Mutating a nanobody against a Pseudomonas acetyltransferase

The target is a Pseudomonas acetyltransferase, a ribosomal protein N-acetylase.

Target sequence: MPVLTPYPELPETLDSARLRVTRPDAALAPQVHQALSSSYALHQPFLVWAKPDWTLDDIRQSLDKSQIDFLAPTGEKRFFVLTPQGDAVIGCVGLTPRDGEYEVGYWVSQGFAGQGLMREALEMLLDALEVPVWLTTALDNSASQRLAERVGFSKVGETPREIDPTTPGLLYRRAPVQRG

Starting nanobody, numbered sequentially along the chain: QVQLVETGGGLVQAGGSLRLSCAASGRTSSIKSMAWFRQAPGTEREFVALINYDGSTNYADSVKGRFVISRDNDKNMAYLQMNSLKSEDTAIYYCGASRFVLLRLAPNADAISYWGQGTQVTVSS

The predicted pose of the binder on its target:
Amino acid sequence: MPVLTPYPELPETLDSARLRVTRPDAALAPQVHQALSSSYALHQPFLVWAKPDWTLDDIRQSLDKSQIDFLAPTGEKRFFVLTPQGDAVIGCVGLTPRDGEYEVGYWVSQGFAGQGLMREALEMLLDALEVPVWLTTALDNSASQRLAERVGFSKVGETPREIDPTTPGLLYRRAPVQRG
Amino acid sequence: QVQLVETGGGLVQAGGSLRLSCAASGRTSSIKSMAWFRQAPGTEREFVALINYDGSTNYADSVKGRFVISRDNDKNMAYLQMNSLKSEDTAIYYCGASRFVLLRLAPNADAISYWGQGTQVTVSS
Repeated sequence: MPVLTPYPELPETLDSARLRVTRPDAALAPQVHQALSSSYALHQPFLVWAKPDWTLDDIRQSLDKSQIDFLAPTGEKRFFVLTPQGDAVIGCVGLTPRDGEYEVGYWVSQGFAGQGLMREALEMLLDALEVPVWLTTALDNSASQRLAERVGFSKVGETPREIDPTTPGLLYRRAPVQRG
Repeated sequence: QVQLVETGGGLVQAGGSLRLSCAASGRTSSIKSMAWFRQAPGTEREFVALINYDGSTNYADSVKGRFVISRDNDKNMAYLQMNSLKSEDTAIYYCGASRFVLLRLAPNADAISYWGQGTQVTVSS
């Protein structure tokens, strides 16, 4: 077995006046179901997994898997972004381990888009990481491009999109915050 | 981790040819592209050529028609055939590897995940 590259410890929760970033919890299923059910039109053009008819049971299964994956060395570390009261999901940030770094994906709920909340969440979470992170976004997704740049990513190239490998996406890299 | 080792550098007269090789070892299954960059004294590292695992390639304008990149996926090797060499090709040549397929001309060096130590190419007039 090859030796896995150790990662720095991830936060349990992060809080601000407007939001809470937290690990997966099965109790979030109603809030996640509401967020995804209301966001299909926003998600469908850019996210391969988007679908119009999520059931609550689908969401429970997804959250159960996310909790298992979070504990696995190579599993995705999914974080949910909540309102401070915990009564709604603003969005989600996924960190996929890649040889000592992360690939980052995220989505925002329709009702919270365009309010700077996902920018704040990404800044908080990514500033807590001690390794480089990468993300890709579509050439025609200018909102995602602006968000990436505002949270400190730099465009470094183009790479095929997962949703349609025949079309290019933009490749972004963010260096870790220096603490010394 | 991935290690990259370049070989094949040396001294050659203008108009001559050299072939560079880059051997990858370690966790090579994560490599989607291999590339050559070069750096002359007092300059930044500049893109030369890249090849993706599917065989698609890109070249810097300054080397198009003279350099050919190829790879052997089974051996985790990339090669740079350099023909019609000019004095301005004198540089240290670095092999790089990325976890991403890279589509456009002149990818930023920051798209490269792993670097070799470099091999000197000197073209005499």

All structures and mutation effects here come from computed predictions, not measurements.

Step 1. Once Arg27→Thr, Arg99→Ser and Phe100→Leu are made, the predicted interaction is severely undermined. In the parent (the best design so far), Arg27 and Arg99 form salt bridges with target Asp99 and Glu101 respectively, while Phe100 rests against target Glu103, Trp134 and Leu171. The variant cannot be placed reliably, plausibly because two charges and an aromatic ring disappear together.

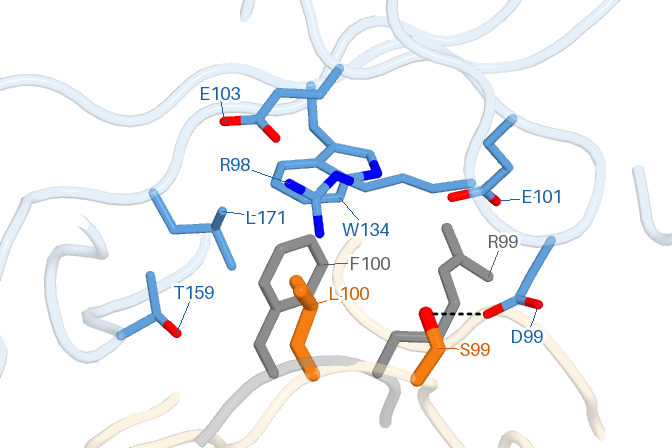
Phe100→Leu and Arg99→Ser near target Glu101, Trp134 and Leu171, with old side chains gray, new ones orange and target residues blue. Only one of the repeated predictions is pictured each time, with dashes for its possible hydrogen bonds; only those that persist from model to model count as bonds in the text.

Step 2. Phe100→Met, Pro107→Met and Tyr114→Lys greatly weaken predicted binding. In the parent's CDR3, Pro107 only grazes target Val156, and Tyr114 hydrogen-bonds to target Asp99. No dependable binding mode emerges. Flexible methionine may replace the flat Phe100 ring poorly, but its effect is not isolated.

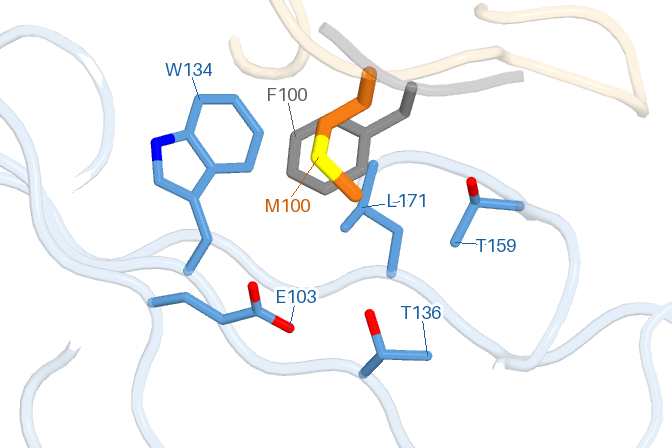
Phe100→Met beside target Glu103, Trp134 and Leu171.

Step 3. If Leu102→His, Asn108→Tyr and Tyr114→His go ahead, the parent is expected to be the better binder by far. Leu102 lightly contacts target Glu158 and Leu171, while Asn108 pairs backbone to backbone with target Val156. A bulky tyrosine might disturb that pairing, though the variant's placement is too uncertain to tell.

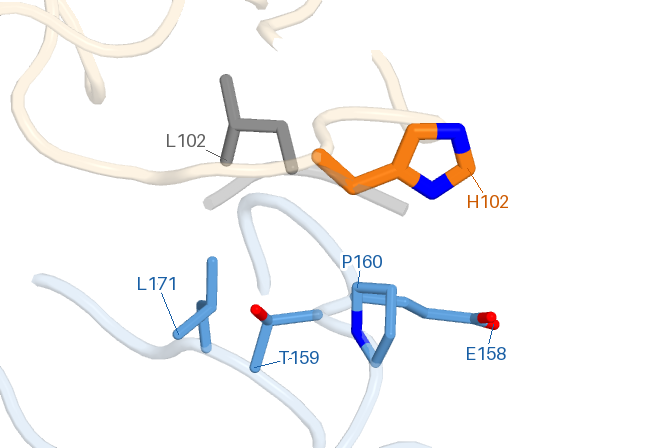
Leu102→His near target Glu158 and Leu171.

Step 4. Carrying Asn108→Leu, Asp110→Leu and Tyr114→Met, the modelled complex appears far less stable than the parent's. Asn108 and Asp110 both lie against target Val156, yet greasier replacements yield no convincing complex. This stretch may need polar side chains, and methionine also lacks the hydroxyl of Tyr114.

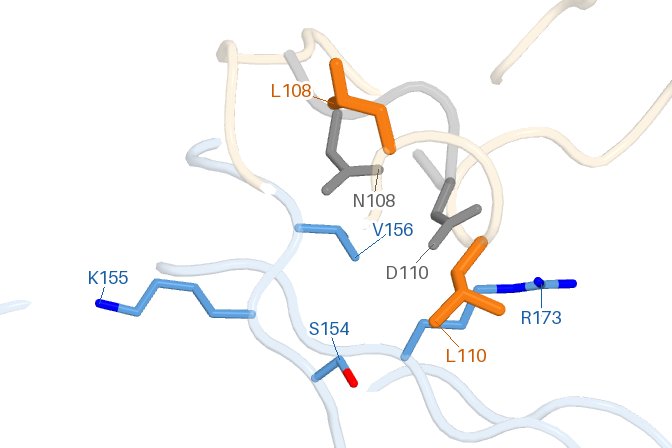
Asp110→Leu and Asn108→Leu around target Lys155, Val156 and Arg173.

Step 5. For Arg99→Pro, Leu102→Ser and Tyr114→Trp, the predicted call is much worse. Proline cannot reproduce the salt bridge from Arg99 to target Glu101, and it constrains the backbone. Either could matter, but the new contacts are unresolved.

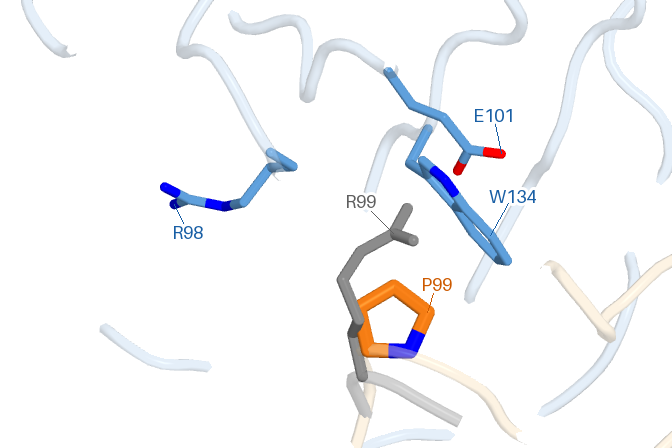
Arg99→Pro near target Arg98, Glu101 and Trp134.

Step 6. Once Arg27→Asn, Leu102→Tyr and Leu103→Glu are made, the computed interaction is undermined. Asn27 offers target Asp99 a hydrogen bond in place of a salt bridge, and Tyr102 settles against target Leu171. Leu103 pairs with the backbone of target Glu158 and touches target Glu158, Thr159, Pro160 and Pro168; Glu103 keeps only the Pro160 contact, which binder Val101 loses. Repulsion from target Glu158 is a plausible contributor.

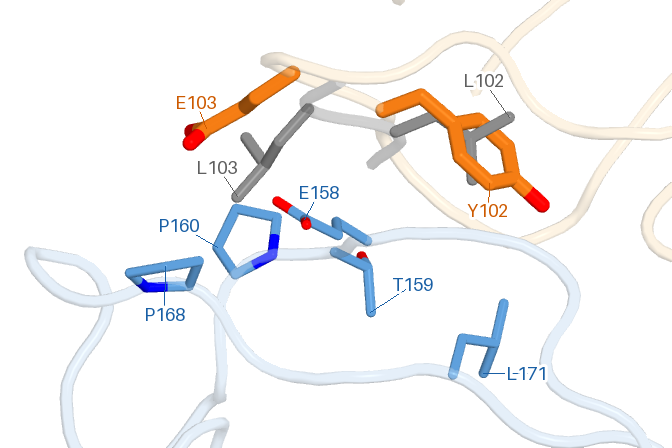
Leu103→Glu and Leu102→Tyr beside target Glu158, Pro160, Pro168 and Leu171.

Step 7. Phe100→Arg, Val101→Pro and Ser113→His weaken predicted binding. Arg100 gains salt bridges to target Glu103 and Glu162 but leaves target Trp134, which His113 now touches. Pro101 keeps valine's backbone hydrogen bond to target Thr159 and its contact with target Pro160. The new charge pairs may not repay the lost aromatic packing.

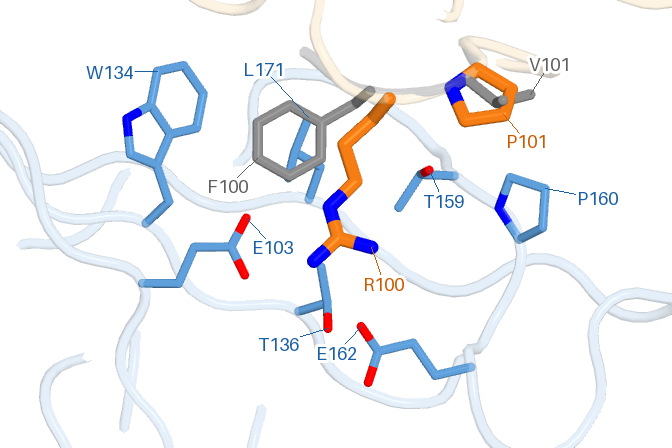
Phe100→Arg and Val101→Pro among target Glu103, Trp134, Pro160 and Glu162.

Step 8. If Arg27→Leu and Ala111→His go ahead, the parent is predicted to bind far better. Leucine cannot form the salt bridge to target Asp99, and histidine may be too large where Ala111 meets target Val156. Both explanations are tentative, since the variant finds no clear seat on the target.

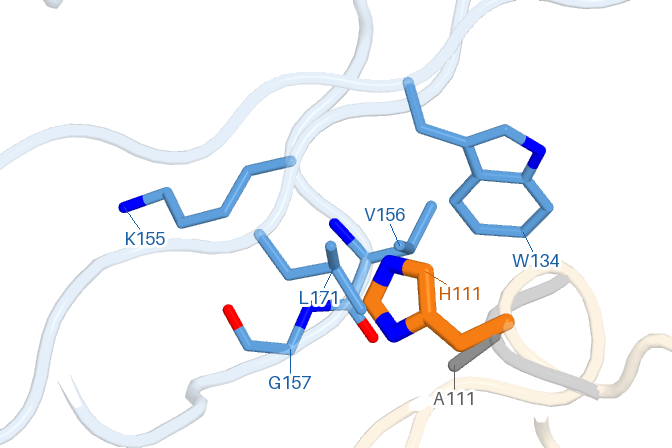
Ala111→His, laid onto the parent's pose, near target Trp134, Val156 and Leu171.

Step 9. Carrying Phe100→Val, Val101→Ile and Asp110→Glu, the modelled complex appears less stable than the parent's. Its geometry is unreliable, but valine probably cannot span the surface around target Trp134 and Leu171 that Phe100 covers. The starting design remains the parent.

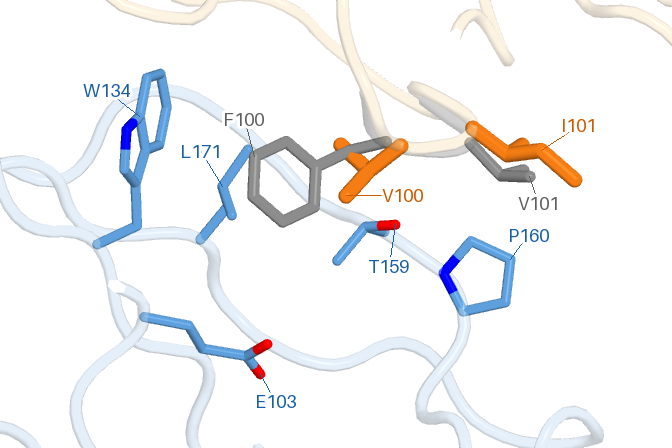
Phe100→Val and Val101→Ile near target Trp134, Pro160 and Leu171.

Step 10. For Val101→Tyr, Asp110→Glu and Ser113→His, the predicted call is better, and this becomes the parent. Tyr101 retains valine's contacts with target Thr159 and Pro160. Glu110 stays against target Val156 and adds a backbone hydrogen bond to target Arg173, while His113 hydrogen-bonds to target Glu101, where serine has no stable partner.

Nearby, binder Phe100 trades target Glu103 for Arg173, binder Arg99 shifts from target Arg98 to Asp99, and binder Tyr114 loses its hydrogen bond. The new polar contacts may explain the gain, though no single mutation can be credited.

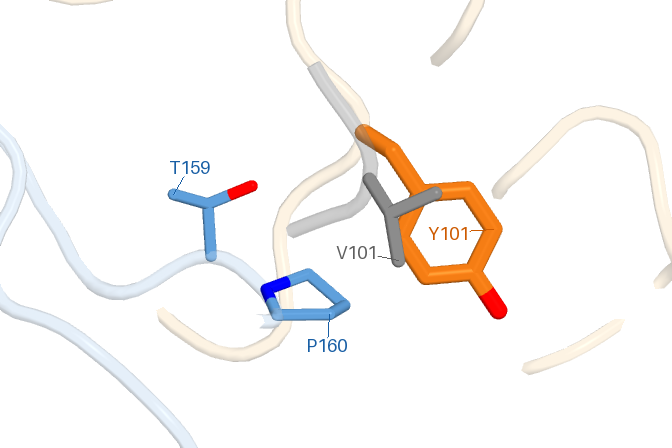
Val101→Tyr beside target Thr159 and Pro160.

Step 11. Once Tyr101→Val and His113→Phe are made, the predicted interaction is sharply undermined. Position 101 keeps the same partners. Phe113 leans on target Glu101 and Trp134 but cannot supply histidine's hydrogen bond, and binder Phe100 and Glu110 both let go of target Arg173. Those losses may matter, as may the smaller side chain at 101.

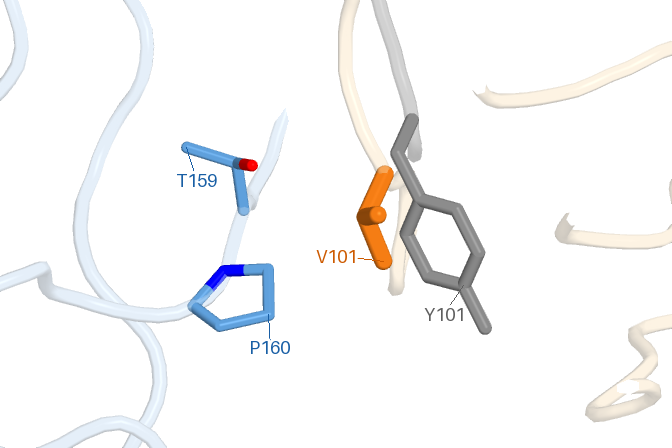
Tyr101→Val beside target Thr159 and Pro160.

Step 12. Pro107→Met and Asn108→Thr greatly weaken computed binding. Position 107 has no lasting target contact before or after, position 108 stays marginal, and Phe100 loses target Arg173. The contacts hardly explain so large a drop; perhaps proline helps shape the loop.

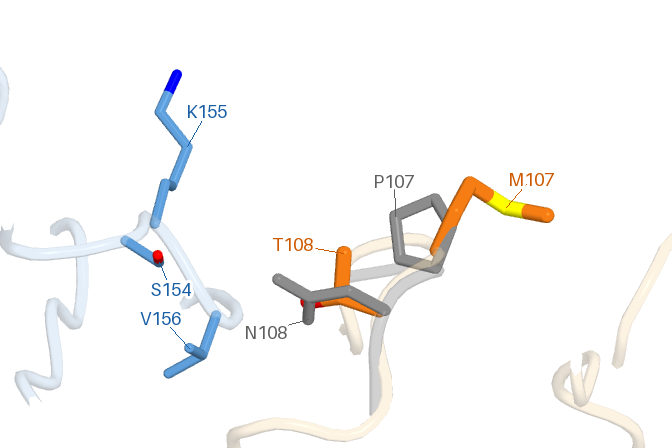
Asn108→Thr and Pro107→Met near target Ser154, Lys155 and Val156.

Step 13. If Arg104→Asp, Leu105→Phe and Asn108→Val go ahead, the parent is expected to be much the better binder. Its Arg104 holds target Glu158 through a salt bridge and backbone pairing, while the other two residues only brush the target. Aspartate would bring like charges together, a possible reason that no trustworthy arrangement emerges.

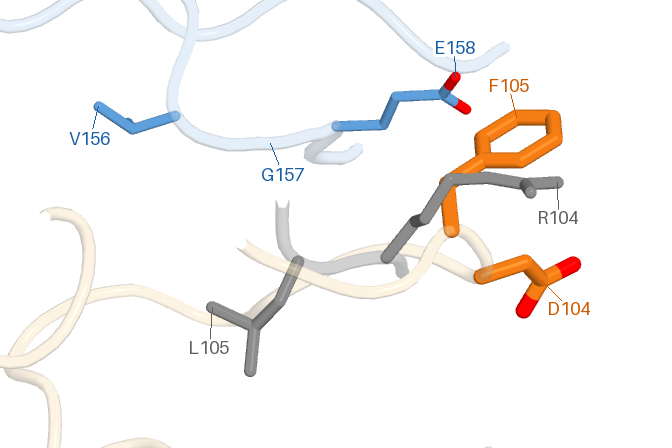
Arg104→Asp and Leu105→Phe, laid onto the parent's pose, along target Val156, Gly157 and Glu158.

Step 14. Carrying Arg104→Gly and Ala106→Ser, the modelled complex appears less stable than the parent's. Positions 104 and 106 lose their backbone pairing and packing with target Glu158 and Val156 respectively. Binder Asn108 takes over at Val156, but Arg27 loses its salt bridge to target Asp99. Glycine may leave the loop too loose along this strand.

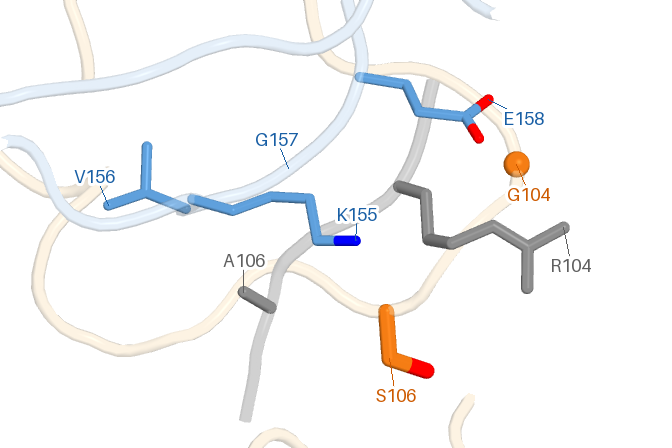
Arg104→Gly and Ala106→Ser along target Val156, Gly157 and Glu158.

Step 15. For Ser30→Arg and Asn108→Thr, the predicted call is better, and both carry forward. In CDR1, previously unengaged position 30 takes over the salt bridge to target Asp99 from Arg27. Thr108 turns a glancing contact into packing and backbone pairing with target Val156. Binder Leu105 closes onto target Gly157 and Glu158 as Arg104 withdraws. Since Thr108 also appears in step 12, its value seems to depend on the accompanying mutation.

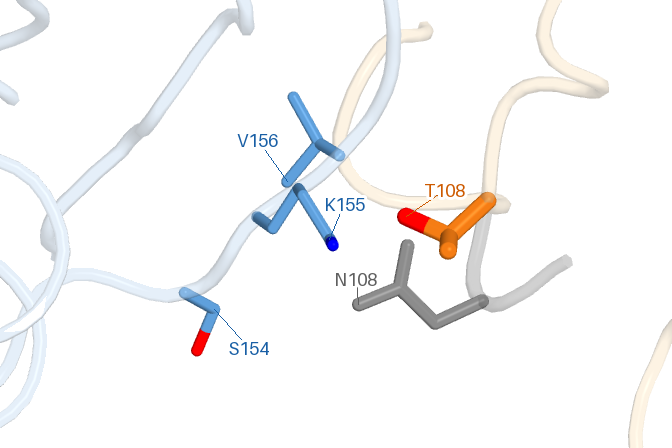
Asn108→Thr near target Ser154, Lys155 and Val156.

Step 16. Once Arg27→Pro, Arg99→Ile and Pro107→Ser are made, the predicted interaction is heavily undermined. Positions 27 and 107 give up only faint contacts, but Ile99 loses arginine's hold on target Asp99 and Glu101. Binder Arg30 also loses its salt bridge, and Arg104 displaces Leu105 at target Glu158. Leaving the two acids without their charge partners probably contributes.

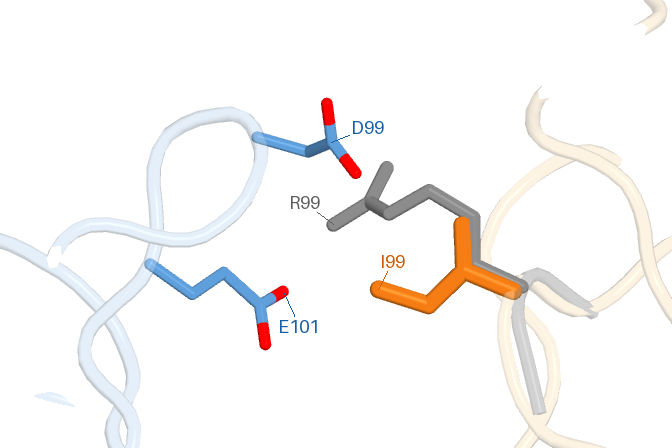
Arg99→Ile beside target Asp99 and Glu101.

Step 17. Phe100→Met and Glu110→Asp greatly weaken predicted binding. In the parent, both positions engage target Arg173, and Phe100 also covers target Trp134 and Leu171. Removing the ring and shortening the acid may loosen this cluster, although the variant's contacts cannot be assigned.

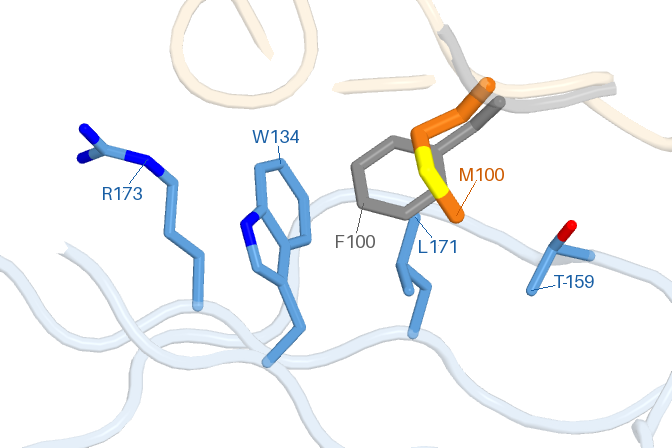
Phe100→Met among target Trp134, Leu171 and Arg173.

The best design overall comes from step 15, carrying Ser30→Arg, Val101→Tyr, Asn108→Thr, Asp110→Glu and Ser113→His. It has a confidently modelled interface and is predicted to bind far better than the start.

Final sequence: QVQLVETGGGLVQAGGSLRLSCAASGRTSRIKSMAWFRQAPGTEREFVALINYDGSTNYADSVKGRFVISRDNDKNMAYLQMNSLKSEDTAIYYCGASRFYLLRLAPTAEAIHYWGQGTQVTVSS

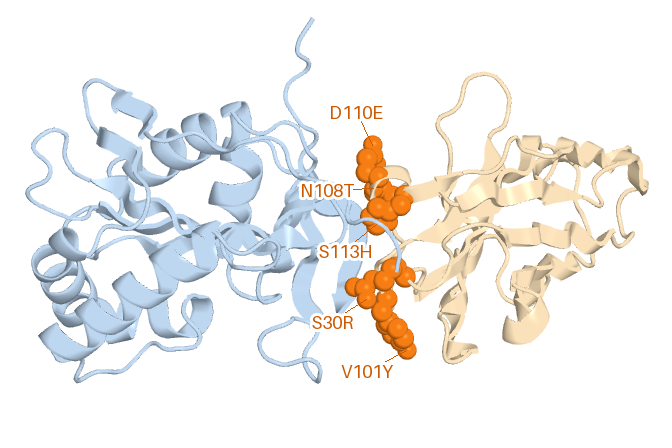
The whole final complex, with the target pale blue, the binder pale orange and side chains that differ from the start as orange spheres.

The predictions favor a CDR3 that follows the target strand from Val156 to Pro160, with backbone hydrogen bonds from binder Tyr101, Leu103, Leu105 and Thr108. They favor hydrophobic leucine at 103 against the target's prolines, and compact Thr108 and Ala111 beside target Val156, with Glu110 also reaching target Arg173. Binder position 100 does best as phenylalanine against target Trp134, Leu171 and Arg173, while arginines at binder positions 30 and 99 suit the acidic patch of target Asp99 and Glu101.

Because the mutations come in groups, these preferences are inferences. With that caveat, the predictions argue against removing the Phe100 ring or the Arg99 charge, placing acids at 103 or 104 near target Glu158, and replacing Pro107, however little it touches the target.